Interviewer: The target is a PRC-barrel domain containing protein from Pseudomonas sp., or possibly one domain of it: MAQMQEAARQLVEAKISGLNVASRDGDKLGHVNSLLVDKNSGQTVYAVLSLSGFLGLNKSYYPVPFHVLAYGVAEDDYVLTLDRRLLEGGPSWSNNPPDFDQSYADRVTSYYSSAPQV

The starting binder is a 94-residue minibinder: RRQRFVLRLNDDDEGDVVYEEDDDDGERLRVRYRDGFVRIIFPDGTVILIPFQRLSTKPVTVEITLVDDGRAVRLRARIVREGDFLVVDIERLN

The predicted pose of the binder on its target:
């Protein structure tokens, strides 16, 4: 074995309710369907969005790093701080969820780290 | 069964436990609040961060499945703000 790496870690998917998602201009986009949590670091690192209110999307679920959501006090919701069109090019699924391992998480992080900032 | 924690919120967006129900002979969960997250720490070292804003009027519910020694452990946590407190109820479902 050329290099030892810690055993591939699975993320824990936690189903969640009560977190609504809106666009920066106030359009209601949907909600957070679940969180992906790194079991070893103790960080909640990703939100899996369900965005039925964004009609331009072809998939059901869109994972994003959690920090791209900002709390909006006026509406008591989370605001997606990215251009919503960036979701179209990112990781997503409808009926066949990926394995939620660290490799998948790294793909999500890498995609949104390379995207144009707000 | 259900285990309740009550955290007192302060002006620095932190909350410390001021009441917790003991789980009979079980290993203890630890619960903390800081900077928009409830942090649940399991005996095996697993940490779950649940987003919750102290100004929110909506309860947040999370369901999680952990694997312990090949067995699924299903939990539900419900978080709600009541005044200056957060009430965190954790229930084993199986």
């Amino acid at each position: 074995m050329a290099q030892m790496q810690e055993a591939a870690r699975q993320l824990v998917e936690a189903k969640i309710s009560g977190l609504n998602v809106a666009s920066r201009d106030g359009d209601k986009l949907g909600h957070v369907n679940s969180l992906l949590v790194d079991k070893n670091s103790g960080q909640t690192v990703y939100a899996v969005l369900s965005l039925s209110g964004f009609l331009g999307l072809n998939k059901s679920y869109y994972p994003v790093p959690f920090h791209v959501l900002a709390y909006g006090v006026a509406e008591d919701d989370y605001v997606l701080t990215l251009d919503r069109r960036l979701l179209e090019g990112g990781p997503s699924w409808s009926n066949n969820p990926p394995d939620f391992d660290q490799s998948y998480a790294d793909r999500v992080t890498s995609y949104y780290s390379s995207a144009p900032q707000v | 069964r259900r285990q309740r924690f009550v955290l007192r919120l302060n002006d620095d967006d932190e909350g410390d436990v001021v009441y917790e129900e003991d789980d009979d002979d079980g290993e203890r969960l630890r619960v903390r609040y800081r900077d928009g997250f409830v942090r649940i720490i399991f005996p095996d070292g697993t940490v779950i961060l649940i987003p919750f804003q102290r100004l929110s009027t909506k309860p947040v519910t999370v369901e999680i499945t952990l694997v312990d020694d090949g067995r699924a452990v299903r939990l539900r946590a419900r978080i709600v703000r009541e005044g200056d407190f957060l009430v965190v109820d954790i229930e084993r479902l199986n």

Where do they meet?

Designer: The structures and the effects on binding are all computed, not measured. The binder's sixth strand pairs with a target strand through backbone hydrogen bonds at K15 and S17. Its fifth strand lies against target V37, K39, G42 and Q43, ending with binder P51 on target L19, L35 and F66. The loop between those binder strands reaches target Y71, V73 and D76.

Interviewer: Any binding benefit from Q to D at position 3 with T to R at position 57?

Designer: No predicted benefit, no harm. Binder position 3 has no steady target contact either way. In the loop, arginine gives up threonine's side-chain hydrogen bond to target D76 but keeps the backbone one, so the hydroxyl seems dispensable. The starting design remains the parent.

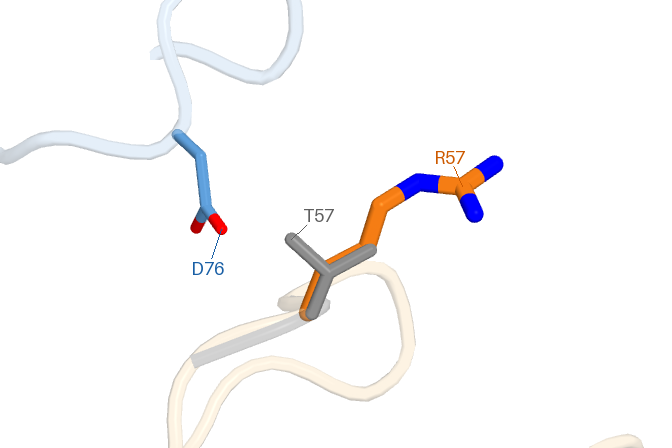
T to R at position 57 beside target D76, with the old side chain gray, the new one orange and target residues blue. Throughout, dashed lines are the polar contacts of just the one model drawn; the text follows the consensus of the predictions, so the two can differ.

Interviewer: Would the binder bind better or worse after I to Q at position 48 and S to R at position 56?

Designer: Much worse, by prediction. Binder I48 packs against target V37, whereas polar glutamine only grazes that area. Arginine replaces serine's hydrogen bond to target D76 with a salt bridge and bonds to target G18's backbone, but binder P51 loses target L19, and binder K58 loses its bond to D76's backbone. The new salt bridge may come at its neighbors' expense.

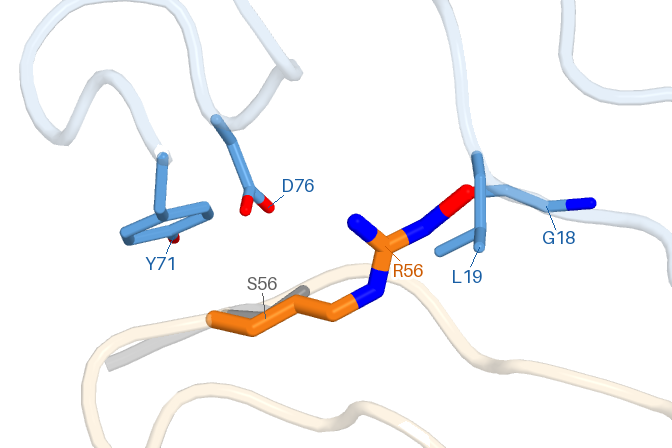
S to R at position 56, with target G18, L19, Y71 and D76.

Interviewer: Is binding enhanced by F to E at position 37 with S to P at position 56?

Designer: No, it's predicted to be greatly diminished. Binder F37 rests on target F66 and binder S56 bonds to target D76, and neither replacement holds a steady contact. Glutamate is a poor partner for an aromatic ring, and proline has no hydroxyl to offer, so either could be responsible.

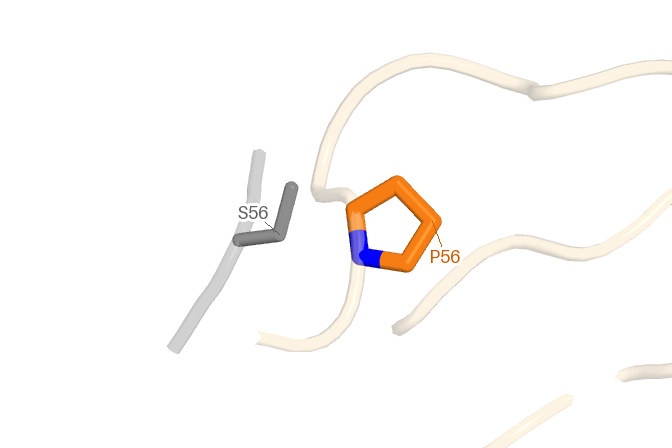
S to P at position 56, with the old binder laid onto the new pose and no target residue close enough to draw.

Interviewer: Can you tell me whether I to E at position 50 with E to K at position 63 improves or worsens binding?

Designer: It worsens predicted binding severely, and no reliable pose emerges. In the parent, binder I50 sits at the fringe of target I16 and L35, while binder E63 pairs with target K15 through the backbone. A charge beside those hydrophobic residues could be costly, as could lysine facing lysine, but that is inference.

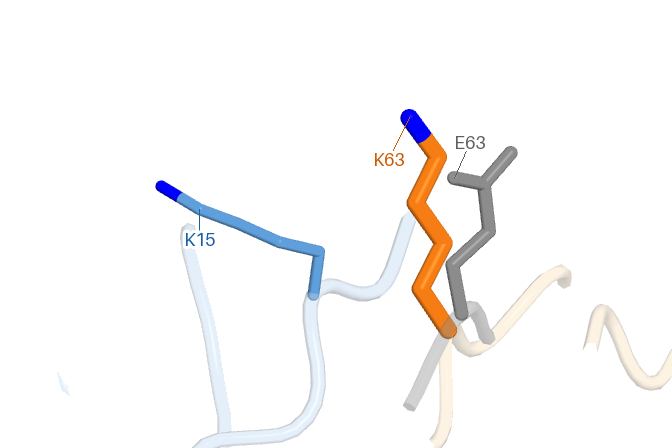
E to K at position 63 near target K15, with the variant laid onto the parent's pose.

Interviewer: How does binding shift, if at all, with I to L at position 48 and T to R at position 57?

Designer: It shifts upward in the prediction, and this becomes the parent. Leucine keeps the hydrophobic contact with target V37. Arginine loses threonine's side-chain bond but retains the backbone bond to target D76 and packs against it, while binder T46 slips off target K39. The same arginine appeared in a neutral design, which hints that leucine helps, though neither edit is tested alone.

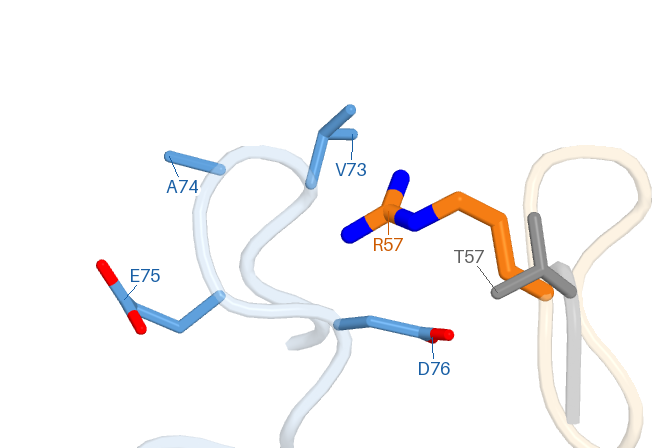
T to R at position 57, with target V73, A74, E75 and D76.

Interviewer: Any benefit from K to R at position 58 with E to V at position 63?

Designer: Yes, a predicted benefit, and both edits join the parent. Like lysine, arginine packs on target D76 and bonds to its backbone, but it adds a salt bridge there and contact with target G18. Valine keeps the backbone pairing with target K15, and its branched side chain generally suits a strand. Either or both could supply the gain.

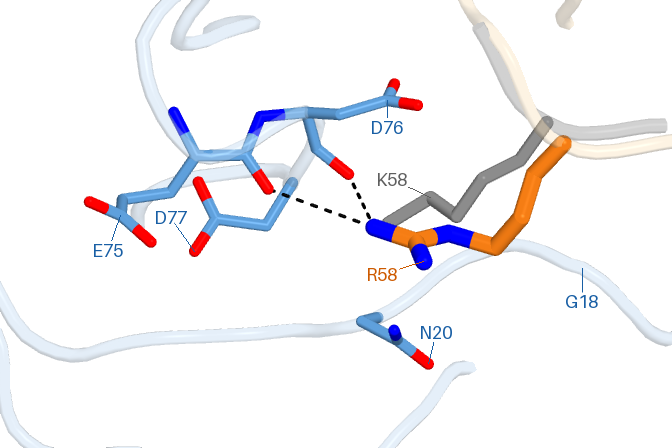
K to R at position 58, with target G18, N20, E75, D76 and D77.

Interviewer: Better or worse after Q to T at position 53 and V to L at position 60?

Designer: Far worse, the predictions say. Threonine still touches target Y71, and leucine keeps target I16 while also reaching L19. Farther along the strand, however, binder I64 loses target V12 and A14. Extra bulk at position 60 might disturb how the strand lies, though the loop edit could also be responsible.

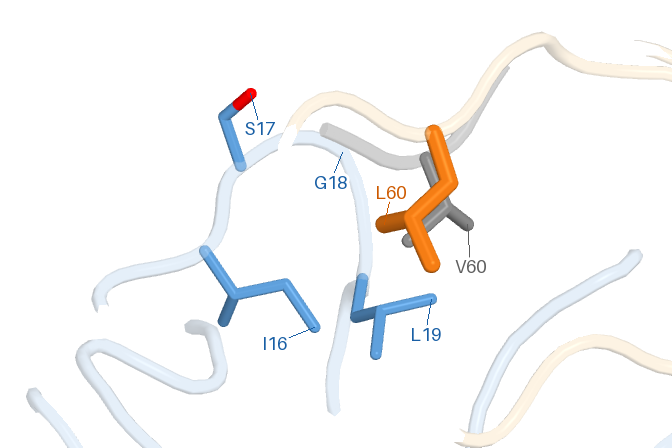
V to L at position 60, with target I16, S17, G18 and L19.

Interviewer: Is binding enhanced by Q to T at position 53 with R to M at position 54?

Designer: No, the expected binding falls sharply. Binder position 53 leaves target Y71 for contacts with V73 and D76, suggesting a rearranged loop. Position 54 has no steady target contact as either residue. Binder I64 again loses target V12 and A14, this time with V60 intact, so that loss doesn't require leucine at position 60.

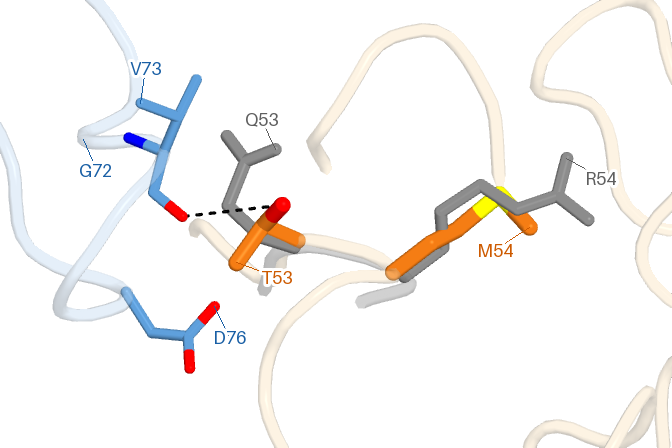
Q to T at position 53 and R to M at position 54, with target G72, V73 and D76 and the old binder laid onto the new pose.

Interviewer: Does Q to D at position 3 with R to M at position 54 improve or worsen binding?

Designer: It worsens it greatly in the model. Binder position 3 stays out of contact. Methionine, unlike arginine, settles against target L19 and Y78, but binder F37, V47 and P51 lose target F66, G42 and L19 respectively. Since the position 3 edit was tolerated earlier, suspicion falls on methionine.

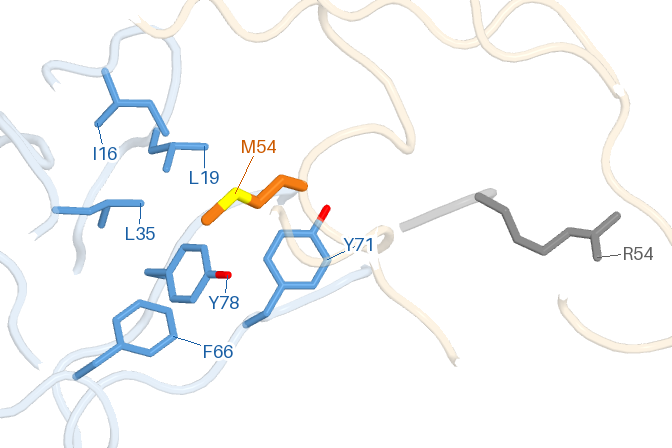
R to M at position 54, with target I16, L19, L35, F66, Y71 and Y78 and the old binder laid onto the new pose.

Interviewer: How does binding shift with R to M at position 54 and V to E at position 63?

Designer: Steeply downward, as predicted, with no dependable pose. Glutamate undoes the valine edit at the position paired with target K15. Every design with methionine at 54 fares badly, so binder R54 may matter despite lacking a steady target contact, perhaps by shaping the loop. The contacts don't settle why.

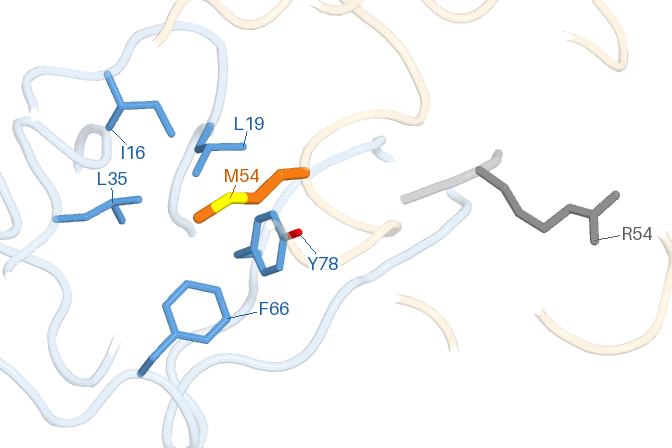
R to M at position 54, with target I16, L19, L35, F66 and Y78 and the variant laid onto the parent's pose.

Interviewer: Any benefit from S to R at position 56 with V to E at position 63?

Designer: None, it's a predicted liability. Glutamate preserves the backbone pairing with target K15. Arginine again trades serine's hydrogen bond for a salt bridge to target D76 and a bond to G18's backbone, and again binder P51 loses target L19. That repetition suggests a long side chain at 56 unsettles the nearby packing, although losing valine may contribute.

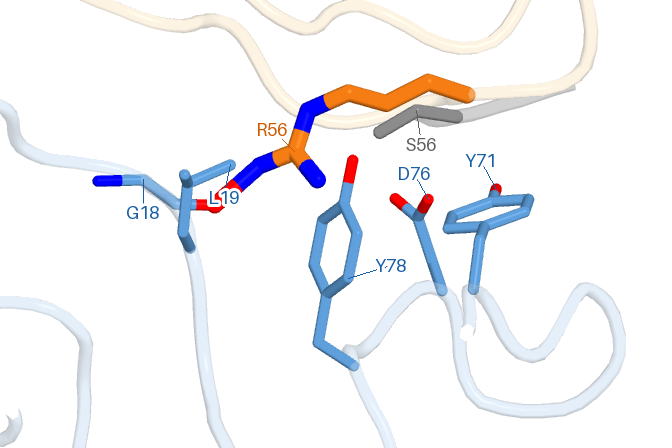
S to R at position 56, with target G18, L19, Y71, D76 and Y78.

Interviewer: Would it bind better or worse after R to A at position 57 and V to S at position 62?

Designer: Much worse, apparently, and the prediction finds no convincing pose. Binder R57 holds target D76 through its backbone, which alanine could also do in principle. Binder V62 packs against target I16, where a small polar serine would offer little. That makes serine the likelier cause, without proving it.

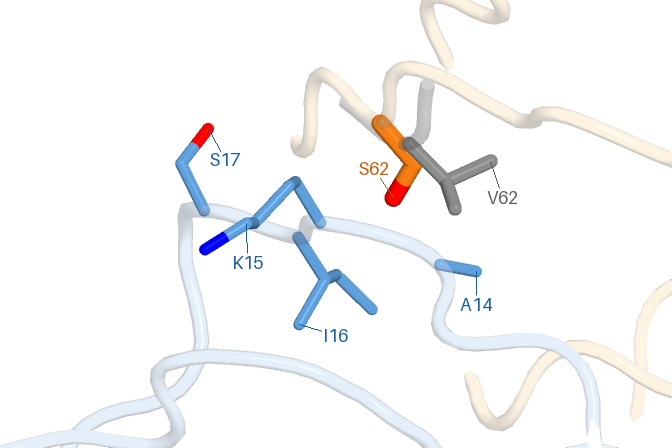
V to S at position 62, with target A14, K15, I16 and S17 and the variant laid onto the parent's pose.

Interviewer: Is binding enhanced by R to Y at position 57 with V to Y at position 63?

Designer: No, it's diminished in the prediction. The tyrosines keep the backbone bonds to target D76 and K15, and binder Y57 also packs on D76. Yet binder I64 loses target V12 and A14. A bulky ring next door at 63 might shift that end of the strand.

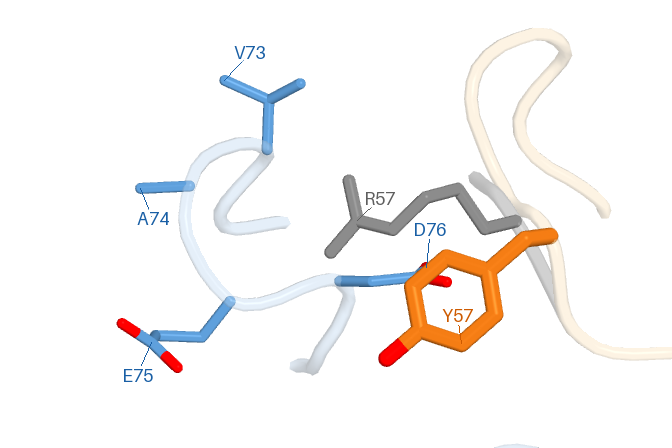
R to Y at position 57, with target V73, A74, E75 and D76.

Interviewer: Can you tell me whether F to I at position 37 with L to N at position 55 improves or worsens binding?

Designer: It's expected to worsen it. Isoleucine loses phenylalanine's contact with target F66, as glutamate did, so hydrophobicity alone seems insufficient without the ring's reach. Asparagine still touches target V73 but is a more polar partner than leucine. Binder P51 also loses target L19.

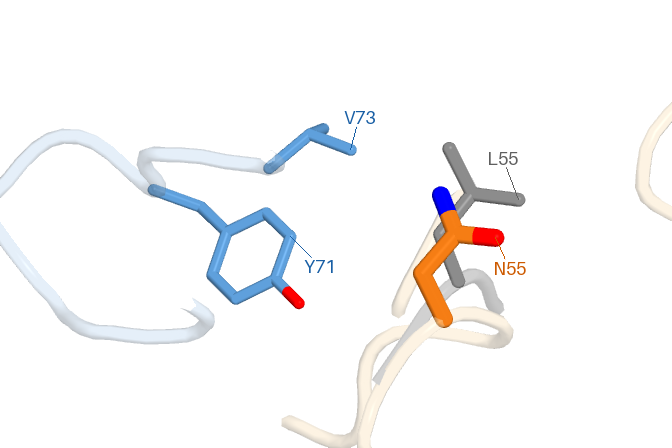
L to N at position 55, with target Y71 and V73.

Interviewer: How does binding shift, if at all, with T to S at position 46 and S to T at position 56?

Designer: The prediction shows no real shift, so the parent stays. Binder T46 only brushes target K39, leaving little for serine to lose. Threonine at 56 preserves the hydrogen bond to target D76, consistent with a small hydroxyl side chain suiting this spot.

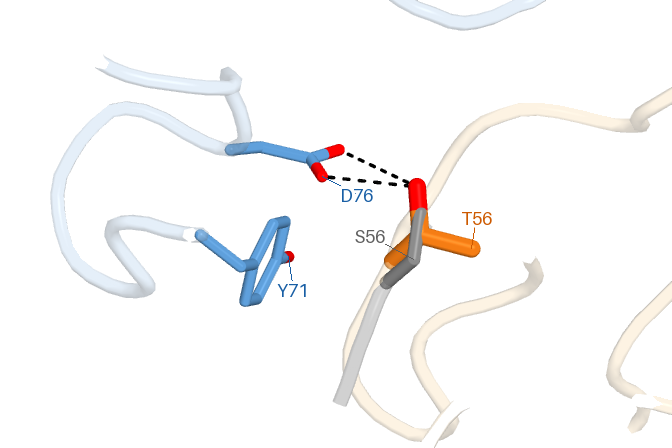
S to T at position 56, with target Y71 and D76.

Interviewer: Any benefit from F to L at position 52 with S to H at position 56?

Designer: None. It's a large predicted liability, with no trustworthy pose. Binder F52 only skims target Y78, though it might support the loop itself. Histidine replaces the small hydroxyl that bonds to target D76 with a ring. That fits the pattern at 56, but the edits can't be separated.

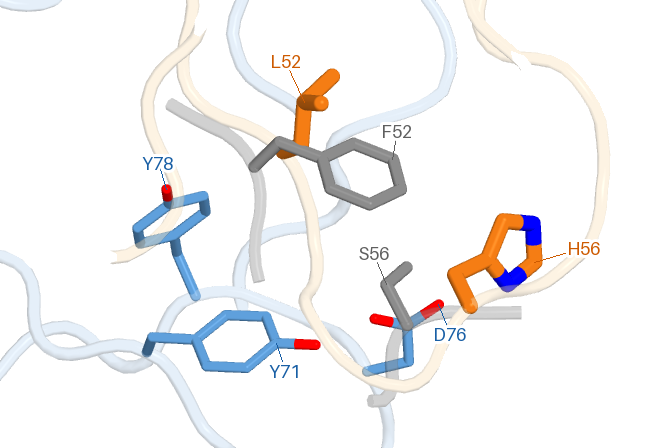
S to H at position 56 and F to L at position 52, with target Y71, D76 and Y78.

Interviewer: Better or worse after P to R at position 51 and T to E at position 65?

Designer: Far worse in the model, again without a credible pose. Binder P51 nestles among target L19, L35 and F66, a hydrophobic patch that probably can't accommodate a long, charged arginine. Binder T65 has only a glancing contact with target V12, so the proline edit is the stronger suspect.

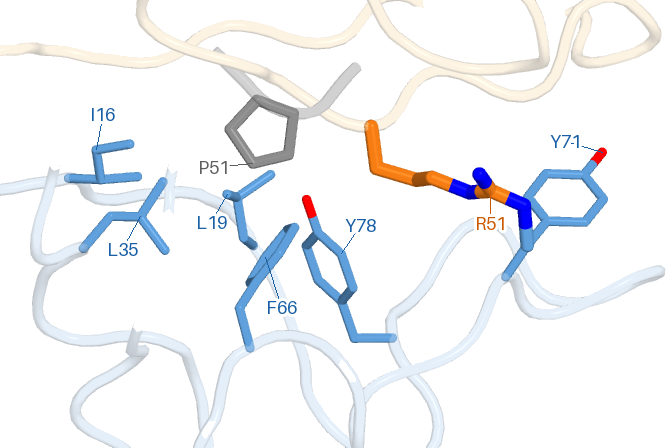
P to R at position 51, with target I16, L19, L35, F66, Y71 and Y78.

Interviewer: Which design comes out best overall?

Designer: The one carrying I to L at position 48, T to R at 57, K to R at 58 and E to V at 63. It has a confidently modelled interface and better predicted binding than the start: RRQRFVLRLNDDDEGDVVYEEDDDDGERLRVRYRDGFVRIIFPDGTVLLIPFQRLSRRPVTVVITLVDDGRAVRLRARIVREGDFLVVDIERLN

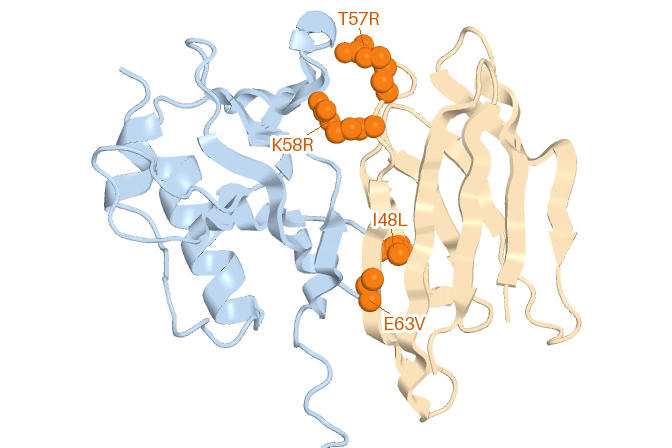
The final complex, with the target pale blue, the binder pale orange and side chains that differ from the start as orange spheres.

Interviewer: What does this target want from a binder?

Designer: The predictions favor a strand paired with target K15 and S17, with binder V60 and V62 against target I16, and binder I64 against target V12 and A14. They favor compact P51 in the target's L19, L35 and F66 patch, aromatic F37 beside it, and binder Q53 and L55 on target Y71 and V73. Around target D76, they favor serine or threonine at binder position 56, a backbone bond from 57 and arginine at 58. Leucine at 48 and valine at 63 accompany the gains, although L48's contact with target V37 isn't steady in the final model.

Since the edits come in pairs, individual blame is uncertain. Still, the predictions argue against charged or polar replacements at the binder's hydrophobic contacts, bulk or proline at 56, and replacing Q53 with threonine or R54 with methionine. A new contact seems worth little when it displaces the packing already there.